A tryptophan, the bulkiest of the amino acids, sits among the helices and loops that form the site studied here. The target is a Methylophilus protein annotated as a transporter, possibly just one domain of it, and the binder is a 70-residue miniprotein with two helices. All structures and binding effects are computed, not measured, and may be mistaken.

Target: MTGKQAAFQQMLFEQIPQTKHLGMHIRHMTEDCLTMQGQFDLNKNHLNIVFGGSIAAISITTAWSFLQHRIALAGLHGALVIKQQTVKFLLPIRSDFECIASLHTNEDWAPFLTSYIQRGRARIQVNAQLRCEGKTCATFEGTFVLYQPSESAG

Starting binder: DPNRGPDGRFTPRYRAKLVTEALQRLEKQLKENPGDTETRRAILRNMKILRAIMKQALADMEEDAKRGIR

The two are predicted to dock like this:
């Protein structure tokens, strides 16, 4: 577990350098859930609360990381992109925080695999929450698409 | 697209190729972490999927043979 998590963390910083600048560190990583640790001091704004842009970026990246890891656990390979998202800002964040991502519903997984294997393209919804001091401070819902890159290259 | 039939789905051969590649990646993961029960379950699932693809391919061939009598 820690070896897989460390390797994924290294890949994330190397392939998406902005994740390092945002201070995103994987705290926990399983098939069903991925938790990112968020650092207040790297993401605060002029009002001494976490910048909304960081909330959005950390949410997308946590959801992407969760799904990418789960896809890798299934042995699949492909390009994973976000199609659309909604972020809701509920409470200001004034200290270190976590972002926790999971599938919208576990029942979506089998159809997602089937669609990808049959057509080379599949979509799935991932949810995430930013939590600080025992409260949900923001929520994320995103639809991701997994596809074969040669399909789009034509 | 040679990997797709008229309905836009991948051919059974191409689907089997994708699943075989998935099995190869999972076997590598298991060698790196032999106690990984999730990877073992993923291997078993992919073997079941591959078997289903082959079964469907055989059924399609049998149906084509029945229709191709001329």
């Amino acid at each position: 577990m820690t070896g897989k998590q460390a390797a994924f963390q290294q890949m994330l910083f190397e392939q998406i350098p902005q994740t390092k600048h945002l201070g995103m560190h994987i705290r926990h990583m399983t098939e069903d859930c991925l938790t990112m640790q968020g650092q207040f001091d790297l993401n605060k704004n002029h009002l001494n609360i976490v910048f909304g842009g960081s909330i959005a970026a950390i949410s997308i990246t946590t959801a992407w990381s969760f799904l990418q890891h789960r896809i890798a656990l299934a042995g699949l390979h492909g390009a994973l992109v976000i199609k659309q998202q909604t972020v809701k800002f509920l409470l200001p964040i004034r200290s270190d925080f976590e972002c926790i991502a999971s599938l919208h519903t576990n029942e979506d997984w089998a159809p997602f695999l089937t669609s990808y294997i049959q057509r080379g393209r599949a979509r799935i919804q991932v949810n995430a929450q930013l939590r600080c001091e025992g409260k949900t401070c923001a929520t994320f819902e995103g639809t991701f698409v997994l596809y074969q890159p040669s399909e789009s290259a034509g | 697209d040679p990997n797709r039939g008229p309905d836009g789905r991948f051919t059974p051969r191409y689907r089997a190729k994708l699943v075989t590649e998935a099995l190869q990646r999972l076997e590598k993961q298991l060698k790196e972490n032999p106690g990984d029960t999730e990877t073992r379950r993923a291997i078993l699932r992919n073997m079941k999927i591959l078997r289903a693809i082959m079964k469907q391919a055989l059924a399609d061939m049998e149906e084509d043979a029945k229709r191709g009598i001329r």

Each candidate mutates the binder and is compared with the working design, the best so far.

## Candidate 1

Problem. Arg15, in the binder's first helix, packs against target Ile117 and Gln118. Can I order arginine 15 to glutamine without worrying about losing binding?

Solution. Yes, predicted binding improves, and this becomes the working design. Gln15 keeps both contacts. A shorter, neutral side chain may suit these uncharged neighbors, though the contacts alone do not explain the gain.

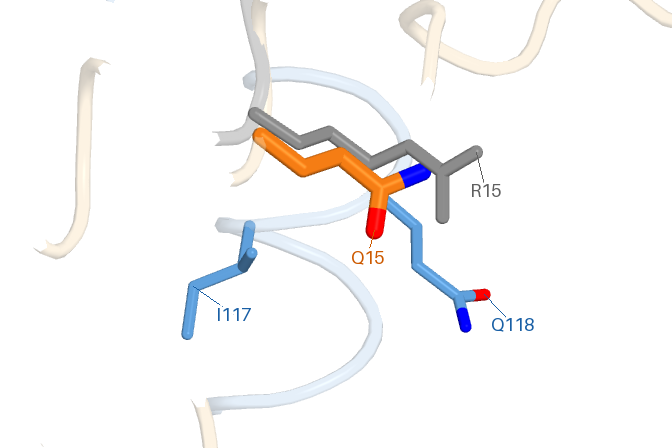
Arginine 15 to glutamine beside target Ile117 and Gln118, with the old side chain gray, the new one orange and target residues blue. Here and below, any dashes link polar atoms that lie close in one sampled model; a bond that most other predictions lack is treated as absent in the text.

## Candidate 2

Problem. Asn46, in the second helix, hydrogen-bonds to the backbone of target Ala74. Does asparagine 46 to leucine weaken the binder?

Solution. No, it is predicted to bind more strongly, and the mutation is carried forward. Leu46 gives up the hydrogen bond and only grazes Ala74, so the contacts leave the improvement unexplained.

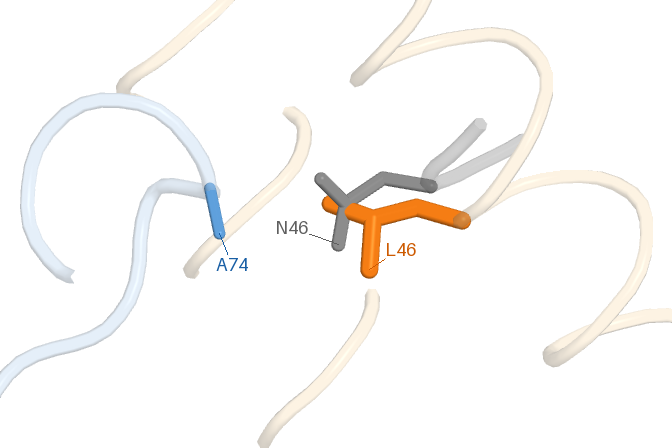
Asparagine 46 to leucine beside target Ala74.

## Candidate 3

Problem. Gln24, in the first helix, has no lasting contact with the target. Does glutamine 24 to glutamate make a better binder?

Solution. No, predicted binding is about the same, and the working design stands. Glu24 also stays clear of the target, so its charge probably matters little.

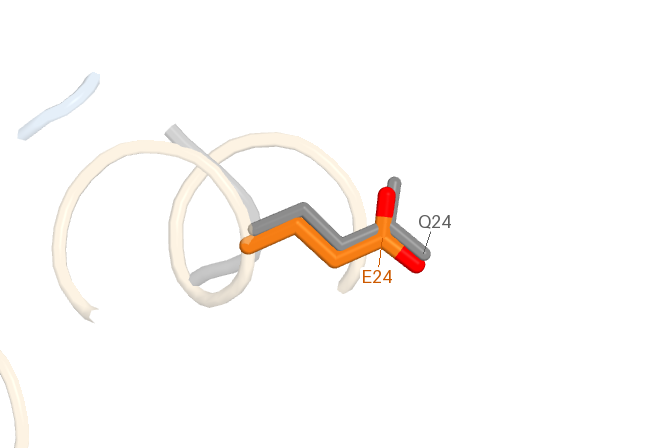
Glutamine 24 to glutamate, with no target residue close enough to draw.

## Candidate 4

Problem. In the second helix, Glu38 hydrogen-bonds to the backbone of target Glu31 despite their like charges, Arg45 forms a salt bridge with Glu31, and Leu46 grazes target Ala74. Do glutamate 38 to asparagine, arginine 45 to tyrosine and leucine 46 to valine push affinity up or down?

Solution. Down, the prediction says, so they are dropped. Asn38 and Val46 merely brush their partners, while Tyr45 rests on target Leu113. Losing both polar links to Glu31 is a plausible cause, but no mutation is isolated.

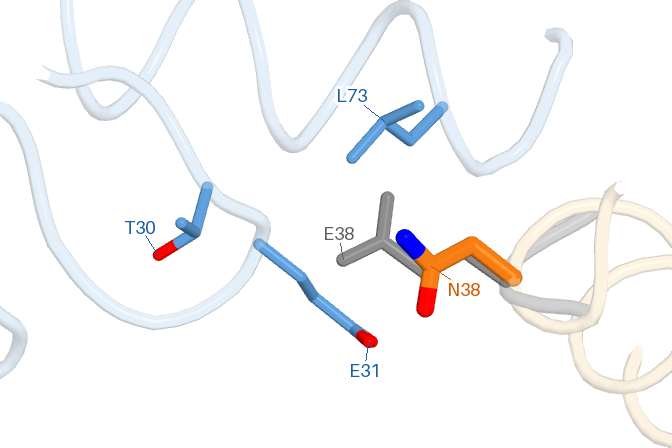
Glutamate 38 to asparagine near target Thr30, Glu31 and Leu73.

## Candidate 5

Problem. Phe10, in the binder's opening loop, makes a backbone-to-backbone hydrogen bond with target Gln118 and packs against Gln118, Arg119, Gly120 and Gln148. Binder Gln15 lies on target Ile117 and Gln118, and binder Arg45 pairs with target Glu31. Phenylalanine 10 to tryptophan, glutamine 15 to asparagine and arginine 45 to asparagine: good idea or bad?

Solution. Bad, as predicted binding falls sharply, and the working design stays. Trp10 loses the backbone bond and touches only Gln118 and Arg119, and Asn45 loses the salt bridge. Asn15 hydrogen-bonds to Gln148 and the Ile117 backbone, and binder Ile53 meets Ile117 and Gln118. The binder seems to shift, perhaps to fit the larger ring, though any of the three could be responsible.

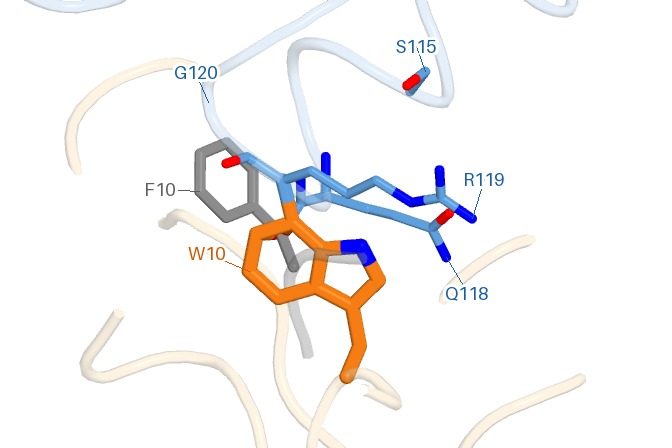
Phenylalanine 10 to tryptophan near target Gln118, Arg119 and Gly120, with the old binder laid onto the new pose.

## Candidate 6

Problem. Arg4, in the opening loop, hydrogen-bonds to the backbone of target Arg119, while binder Phe10 and Gln15 flank target Gln118. Can I safely order arginine 4 to valine, phenylalanine 10 to tyrosine and glutamine 15 to arginine?

Solution. No, binding is expected to drop steeply, and none is kept. Val4 leaves the target, Tyr10 keeps the backbone bond but misses Gln148, and Arg15 packs as before. Binder Asp7 also loses its hydrogen bond to target Arg119, and binder Arg41 its salt bridge to target Glu31. A loosened loop may be the cause.

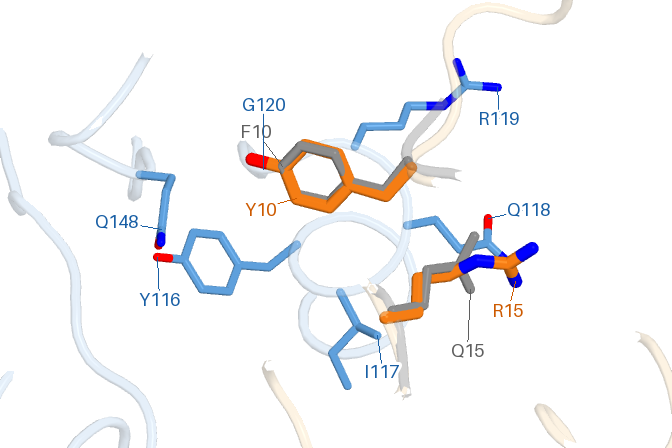
Phenylalanine 10 to tyrosine and glutamine 15 to arginine near target Ile117, Gln118, Arg119 and Gly120.

## Candidate 7

Problem. In the first helix, Gln15 lies on target Ile117 and Gln118, and Ala22 on target Gly75. Binder Arg45 pairs with target Glu31. Do glutamine 15 to alanine, alanine 22 to threonine and arginine 45 to asparagine weaken the binder?

Solution. Yes, it is predicted to be much weaker, and they are discarded. Ala15 hardly reaches Ile117, Thr22 still meets Gly75, and Asn45 trades the salt bridge for a glancing touch on target Leu113. Shortening two contact residues probably hurts, but their shares are unknown.

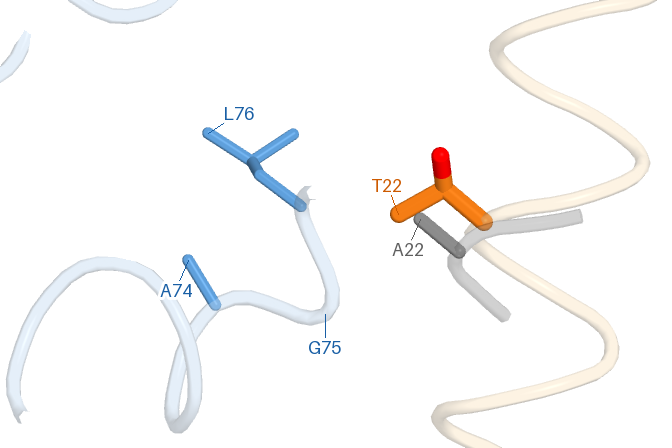
Alanine 22 to threonine beside target Ala74, Gly75 and Leu76.

## Candidate 8

Problem. Binder Phe10 covers target Gln118, Arg119, Gly120 and Gln148. Does phenylalanine 10 to serine make a better binder?

Solution. No, a far worse one by prediction, so Phe10 stays. Ser10 keeps the backbone bond and adds another hydrogen bond to the Gln118 backbone, and binder Tyr14 gains one to Gln148. The ring's packing is gone, however, which suggests that covering this surface matters more than extra hydrogen bonds.

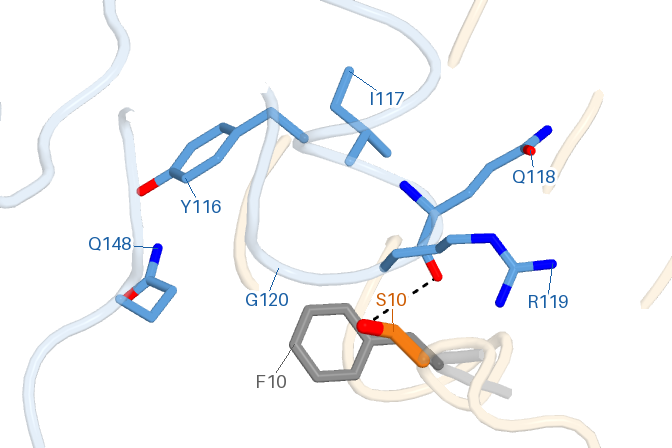
Phenylalanine 10 to serine near target Gln118, Arg119, Gly120 and Gln148.

## Candidate 9

Problem. Arg41, in the second helix, forms a salt bridge with target Glu31. Does arginine 41 to alanine push affinity up or down?

Solution. Neither, it seems from the prediction, and the working design is unchanged. Ala41 makes no lasting contact. The bridge may be dispensable because binder Arg45 already offers Glu31 a positive partner.

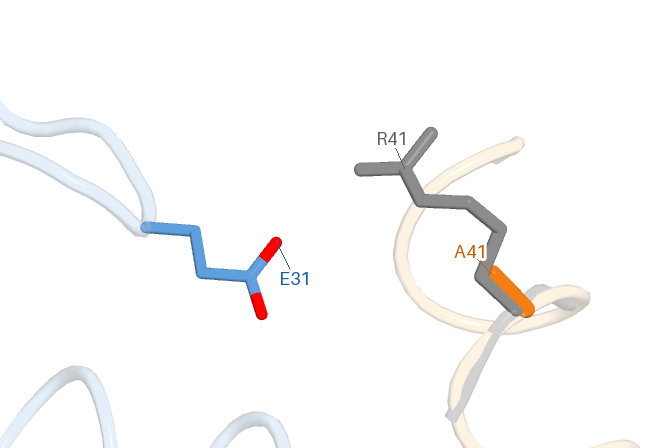
Arginine 41 to alanine near target Glu31.

## Candidate 10

Problem. Binder Phe10 lays its ring on target Gln118, Arg119, Gly120 and Gln148. Phenylalanine 10 to leucine: good idea or bad?

Solution. Neither, really. Predicted binding holds steady, and Phe10 is retained. Leu10 keeps the backbone bond and all the packing except that on Gln148. Set beside serine, it suggests that the position needs nonpolar bulk but not necessarily a ring.

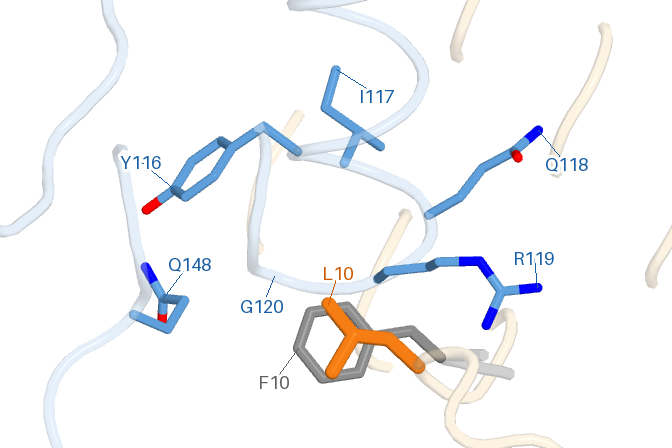
Phenylalanine 10 to leucine near target Gln118, Arg119, Gly120 and Gln148.

## Candidate 11

Problem. Arg9, in the opening loop, packs against target Arg119, bringing two positive charges together. Can I order arginine 9 to glutamine without losing binding?

Solution. Yes, binding is expected to hold, though the mutation is not adopted. Gln9 packs on Gln118 and Arg119. Removing the like charge brings no clear gain, perhaps because water already screens it.

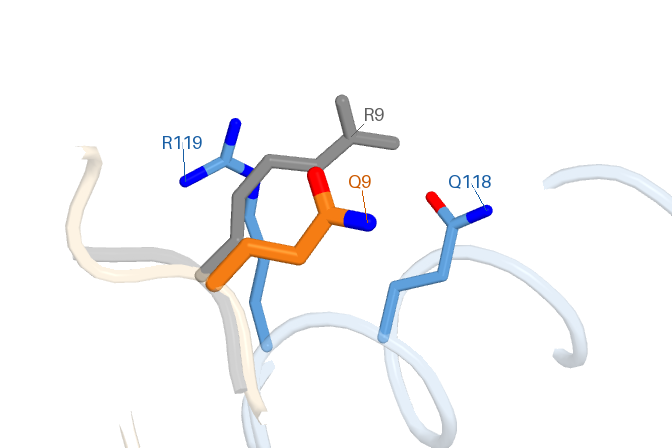
Arginine 9 to glutamine beside target Gln118 and Arg119.

## Candidate 12

Problem. Binder Ala22 sits on target Gly75, and binder Arg25 hydrogen-bonds to that glycine's backbone and packs on target His77. Asp36, between the binder's helices, pairs with target Lys4. Do alanine 22 to glutamate, arginine 25 to asparagine and aspartate 36 to glutamate weaken the binder?

Solution. Yes, greatly, in the prediction, and all are dropped. The binder finds no reliable placement, so new contacts cannot be read. A large, charged residue pressed against Gly75 is one possible cause, and losing the arginine's reach is another.

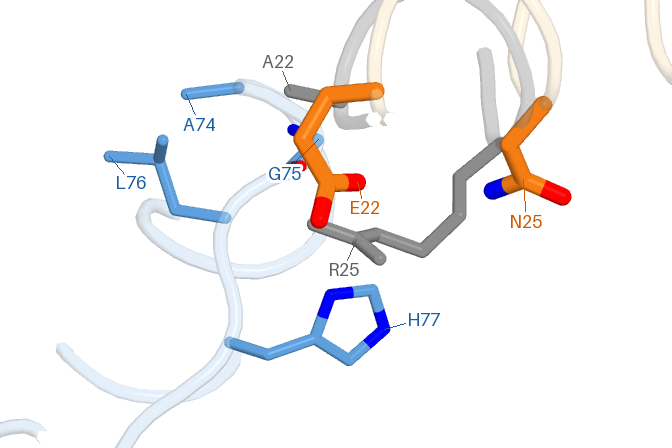
Alanine 22 to glutamate and arginine 25 to asparagine near target Ala74, Gly75 and His77.

## Candidate 13

Problem. Leu26, in the first helix, packs on target Ala74 and Gly75. Does leucine 26 to phenylalanine make a better binder?

Solution. No, predicted binding worsens, so Leu26 stays. Phe26 additionally reaches target Leu73. Binder Glu38 moves from target Glu31 to pair with target Lys4, and binder Arg41 loses its salt bridge. The ring may be too bulky, nudging the helices out of position.

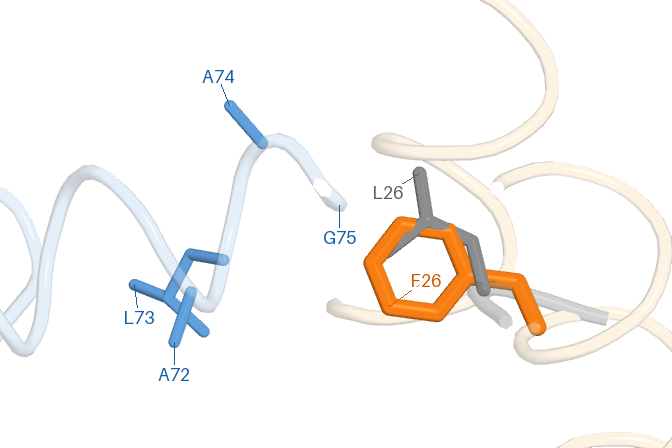
Leucine 26 to phenylalanine beside target Leu73, Ala74 and Gly75.

## Candidate 14

Problem. The backbone of binder Asp7 hydrogen-bonds to target Arg119, and binder Arg25 engages target Gly75 and His77. Ile49, in the second helix, packs on target Ile117. Do aspartate 7 to asparagine, arginine 25 to lysine and isoleucine 49 to leucine push affinity up or down?

Solution. Down, as modelled, and they are set aside. Asn7 keeps its bond, and Leu49 adds target Leu113. Lys25 touches Gly75 but loses the hydrogen bond and His77, making it the likeliest cause, though it is not tested alone.

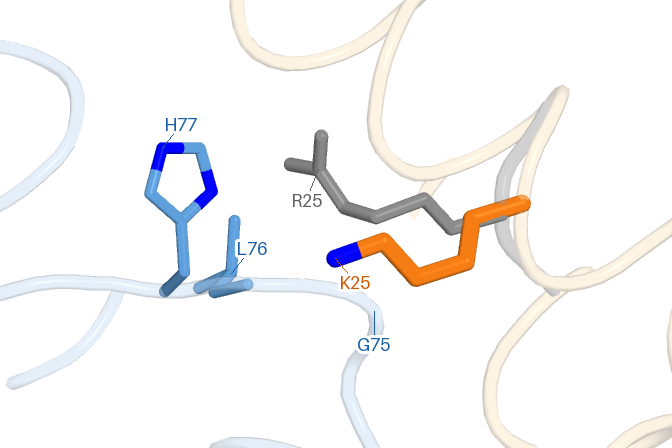
Arginine 25 to lysine beside target Gly75, Leu76 and His77.

## Candidate 15

Problem. Gln29, in the first helix, now only brushes target Lys4 and Ala72. Binder Pro34, in the connecting loop, has no lasting contact, and binder Leu46 grazes target Ala74. Glutamine 29 to methionine, proline 34 to glutamate and leucine 46 to asparagine: good idea or bad?

Solution. Good, as predicted affinity rises greatly, and this becomes the working design. Met29 packs on target Leu73, while Glu34 stays clear. Asn46 packs on Leu73 and Ala74 and hydrogen-bonds to target Trp109 and the Leu73 backbone. Binder Arg25, Asn33 and Ala42 gain contacts with target Gly75, Lys4 and Glu31 respectively, while binder Asp7 and Arg41 lose their polar links.

Leucine beat asparagine at position 46 earlier, so context seems to matter. A shifted pose may give the amide better partners, but no single mutation can take the credit.

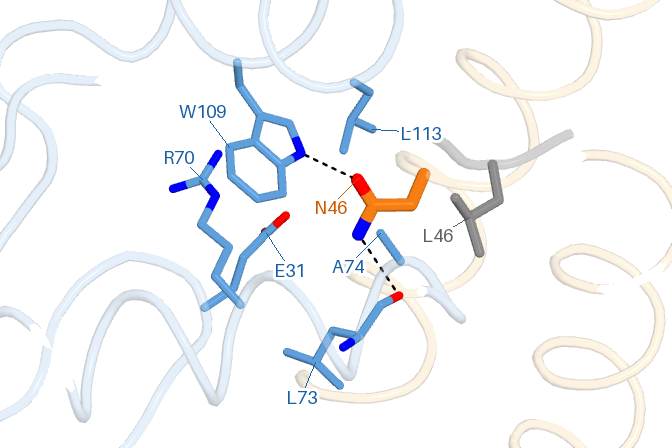
Leucine 46 to asparagine near target Leu73, Ala74 and Trp109, with the old binder laid onto the new pose.

## Candidate 16

Problem. Binder Gln15 lies on target Ile117 and Gln118, and binder Arg45 pairs with target Glu31. Lys55, in the second helix, has no lasting contact. Can I safely order glutamine 15 to arginine, arginine 45 to lysine and lysine 55 to glutamate?

Solution. Yes, predicted binding is about level, and the working design stands. Arg15 packs on the same pair, Lys45 keeps the salt bridge, and Glu55 stays clear. Glutamine's earlier advantage may depend on context or be masked here.

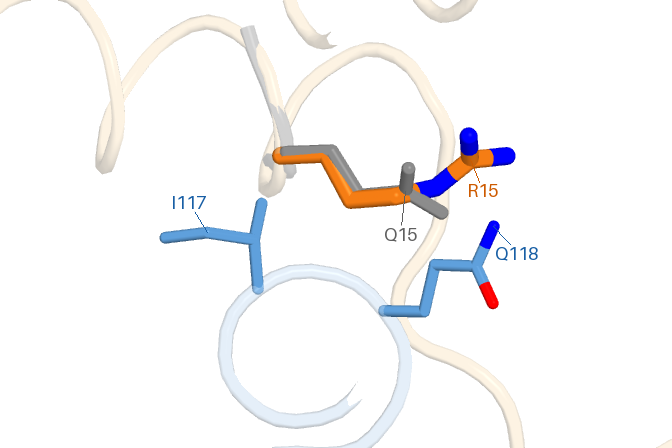
Glutamine 15 to arginine beside target Ile117 and Gln118.

## Candidate 17

Problem. In the second helix, Leu44 and Lys55 have no lasting target contact, while Arg45 pairs with target Glu31. Do leucine 44 to arginine, arginine 45 to lysine and lysine 55 to glycine weaken the binder?

Solution. No, predicted binding is essentially unchanged, and none is adopted. Arg44 and Gly55 stay off the target. Lys45 nears the like charge of target Arg70 but keeps the salt bridge, so either positive residue seems to serve.

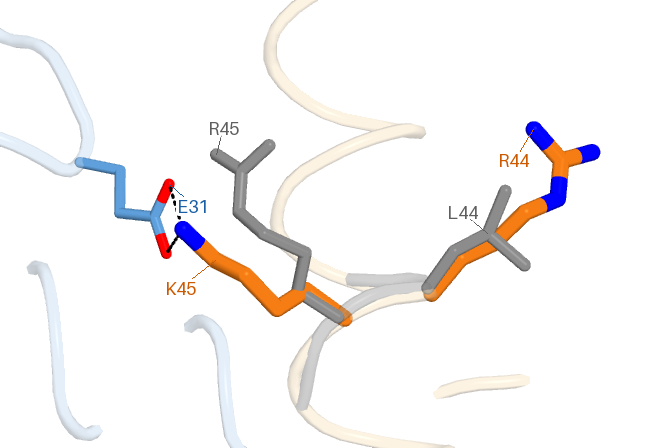
Arginine 45 to lysine and leucine 44 to arginine near target Glu31.

## What this target wants

The best design is candidate 15, with a confidently modelled interface and far better predicted binding than the start. It carries arginine 15 to glutamine, glutamine 29 to methionine and proline 34 to glutamate, with position 46 back at asparagine.

Final binder: DPNRGPDGRFTPRYQAKLVTEALQRLEKMLKENEGDTETRRAILRNMKILRAIMKQALADMEEDAKRGIR

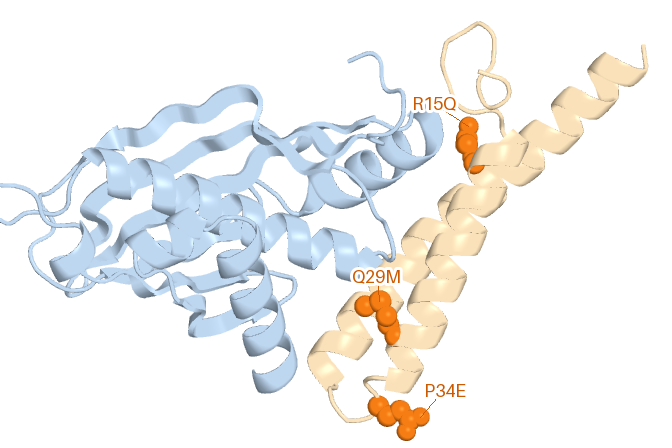
The final complex, with the target pale blue, the binder pale orange and side chains that differ from the start as orange spheres.

Around target Ile117 to Gly120, the predictions favor phenylalanine or leucine at binder position 10 and a long side chain at 15, glutamine or in some settings arginine. Binder Arg4 bonds to the backbone here, and Val19, Ile49 and Ile53 supply nonpolar packing along the target helix spanning Ala110 to Ile117.

Around target Leu73 to His77, they favor small Ala22, hydrogen-bonding Arg25, medium-sized Leu26, and Met29 together with Asn46, which reaches target Trp109. Arginine or lysine at binder position 45 suits target Glu31, and binder Asn33 and Asp36 meet target Lys4. Binder positions 9, 24, 41, 44 and 55 tolerate the changes tried.

The clearest things to avoid, by prediction, are serine at binder position 10 and phenylalanine at 26. With less certainty, since these come in combinations, the predictions also disfavor larger rings at 10, enlarging 22, shortening 15, replacing Arg4 or Arg25, and removing the positive charge at 45.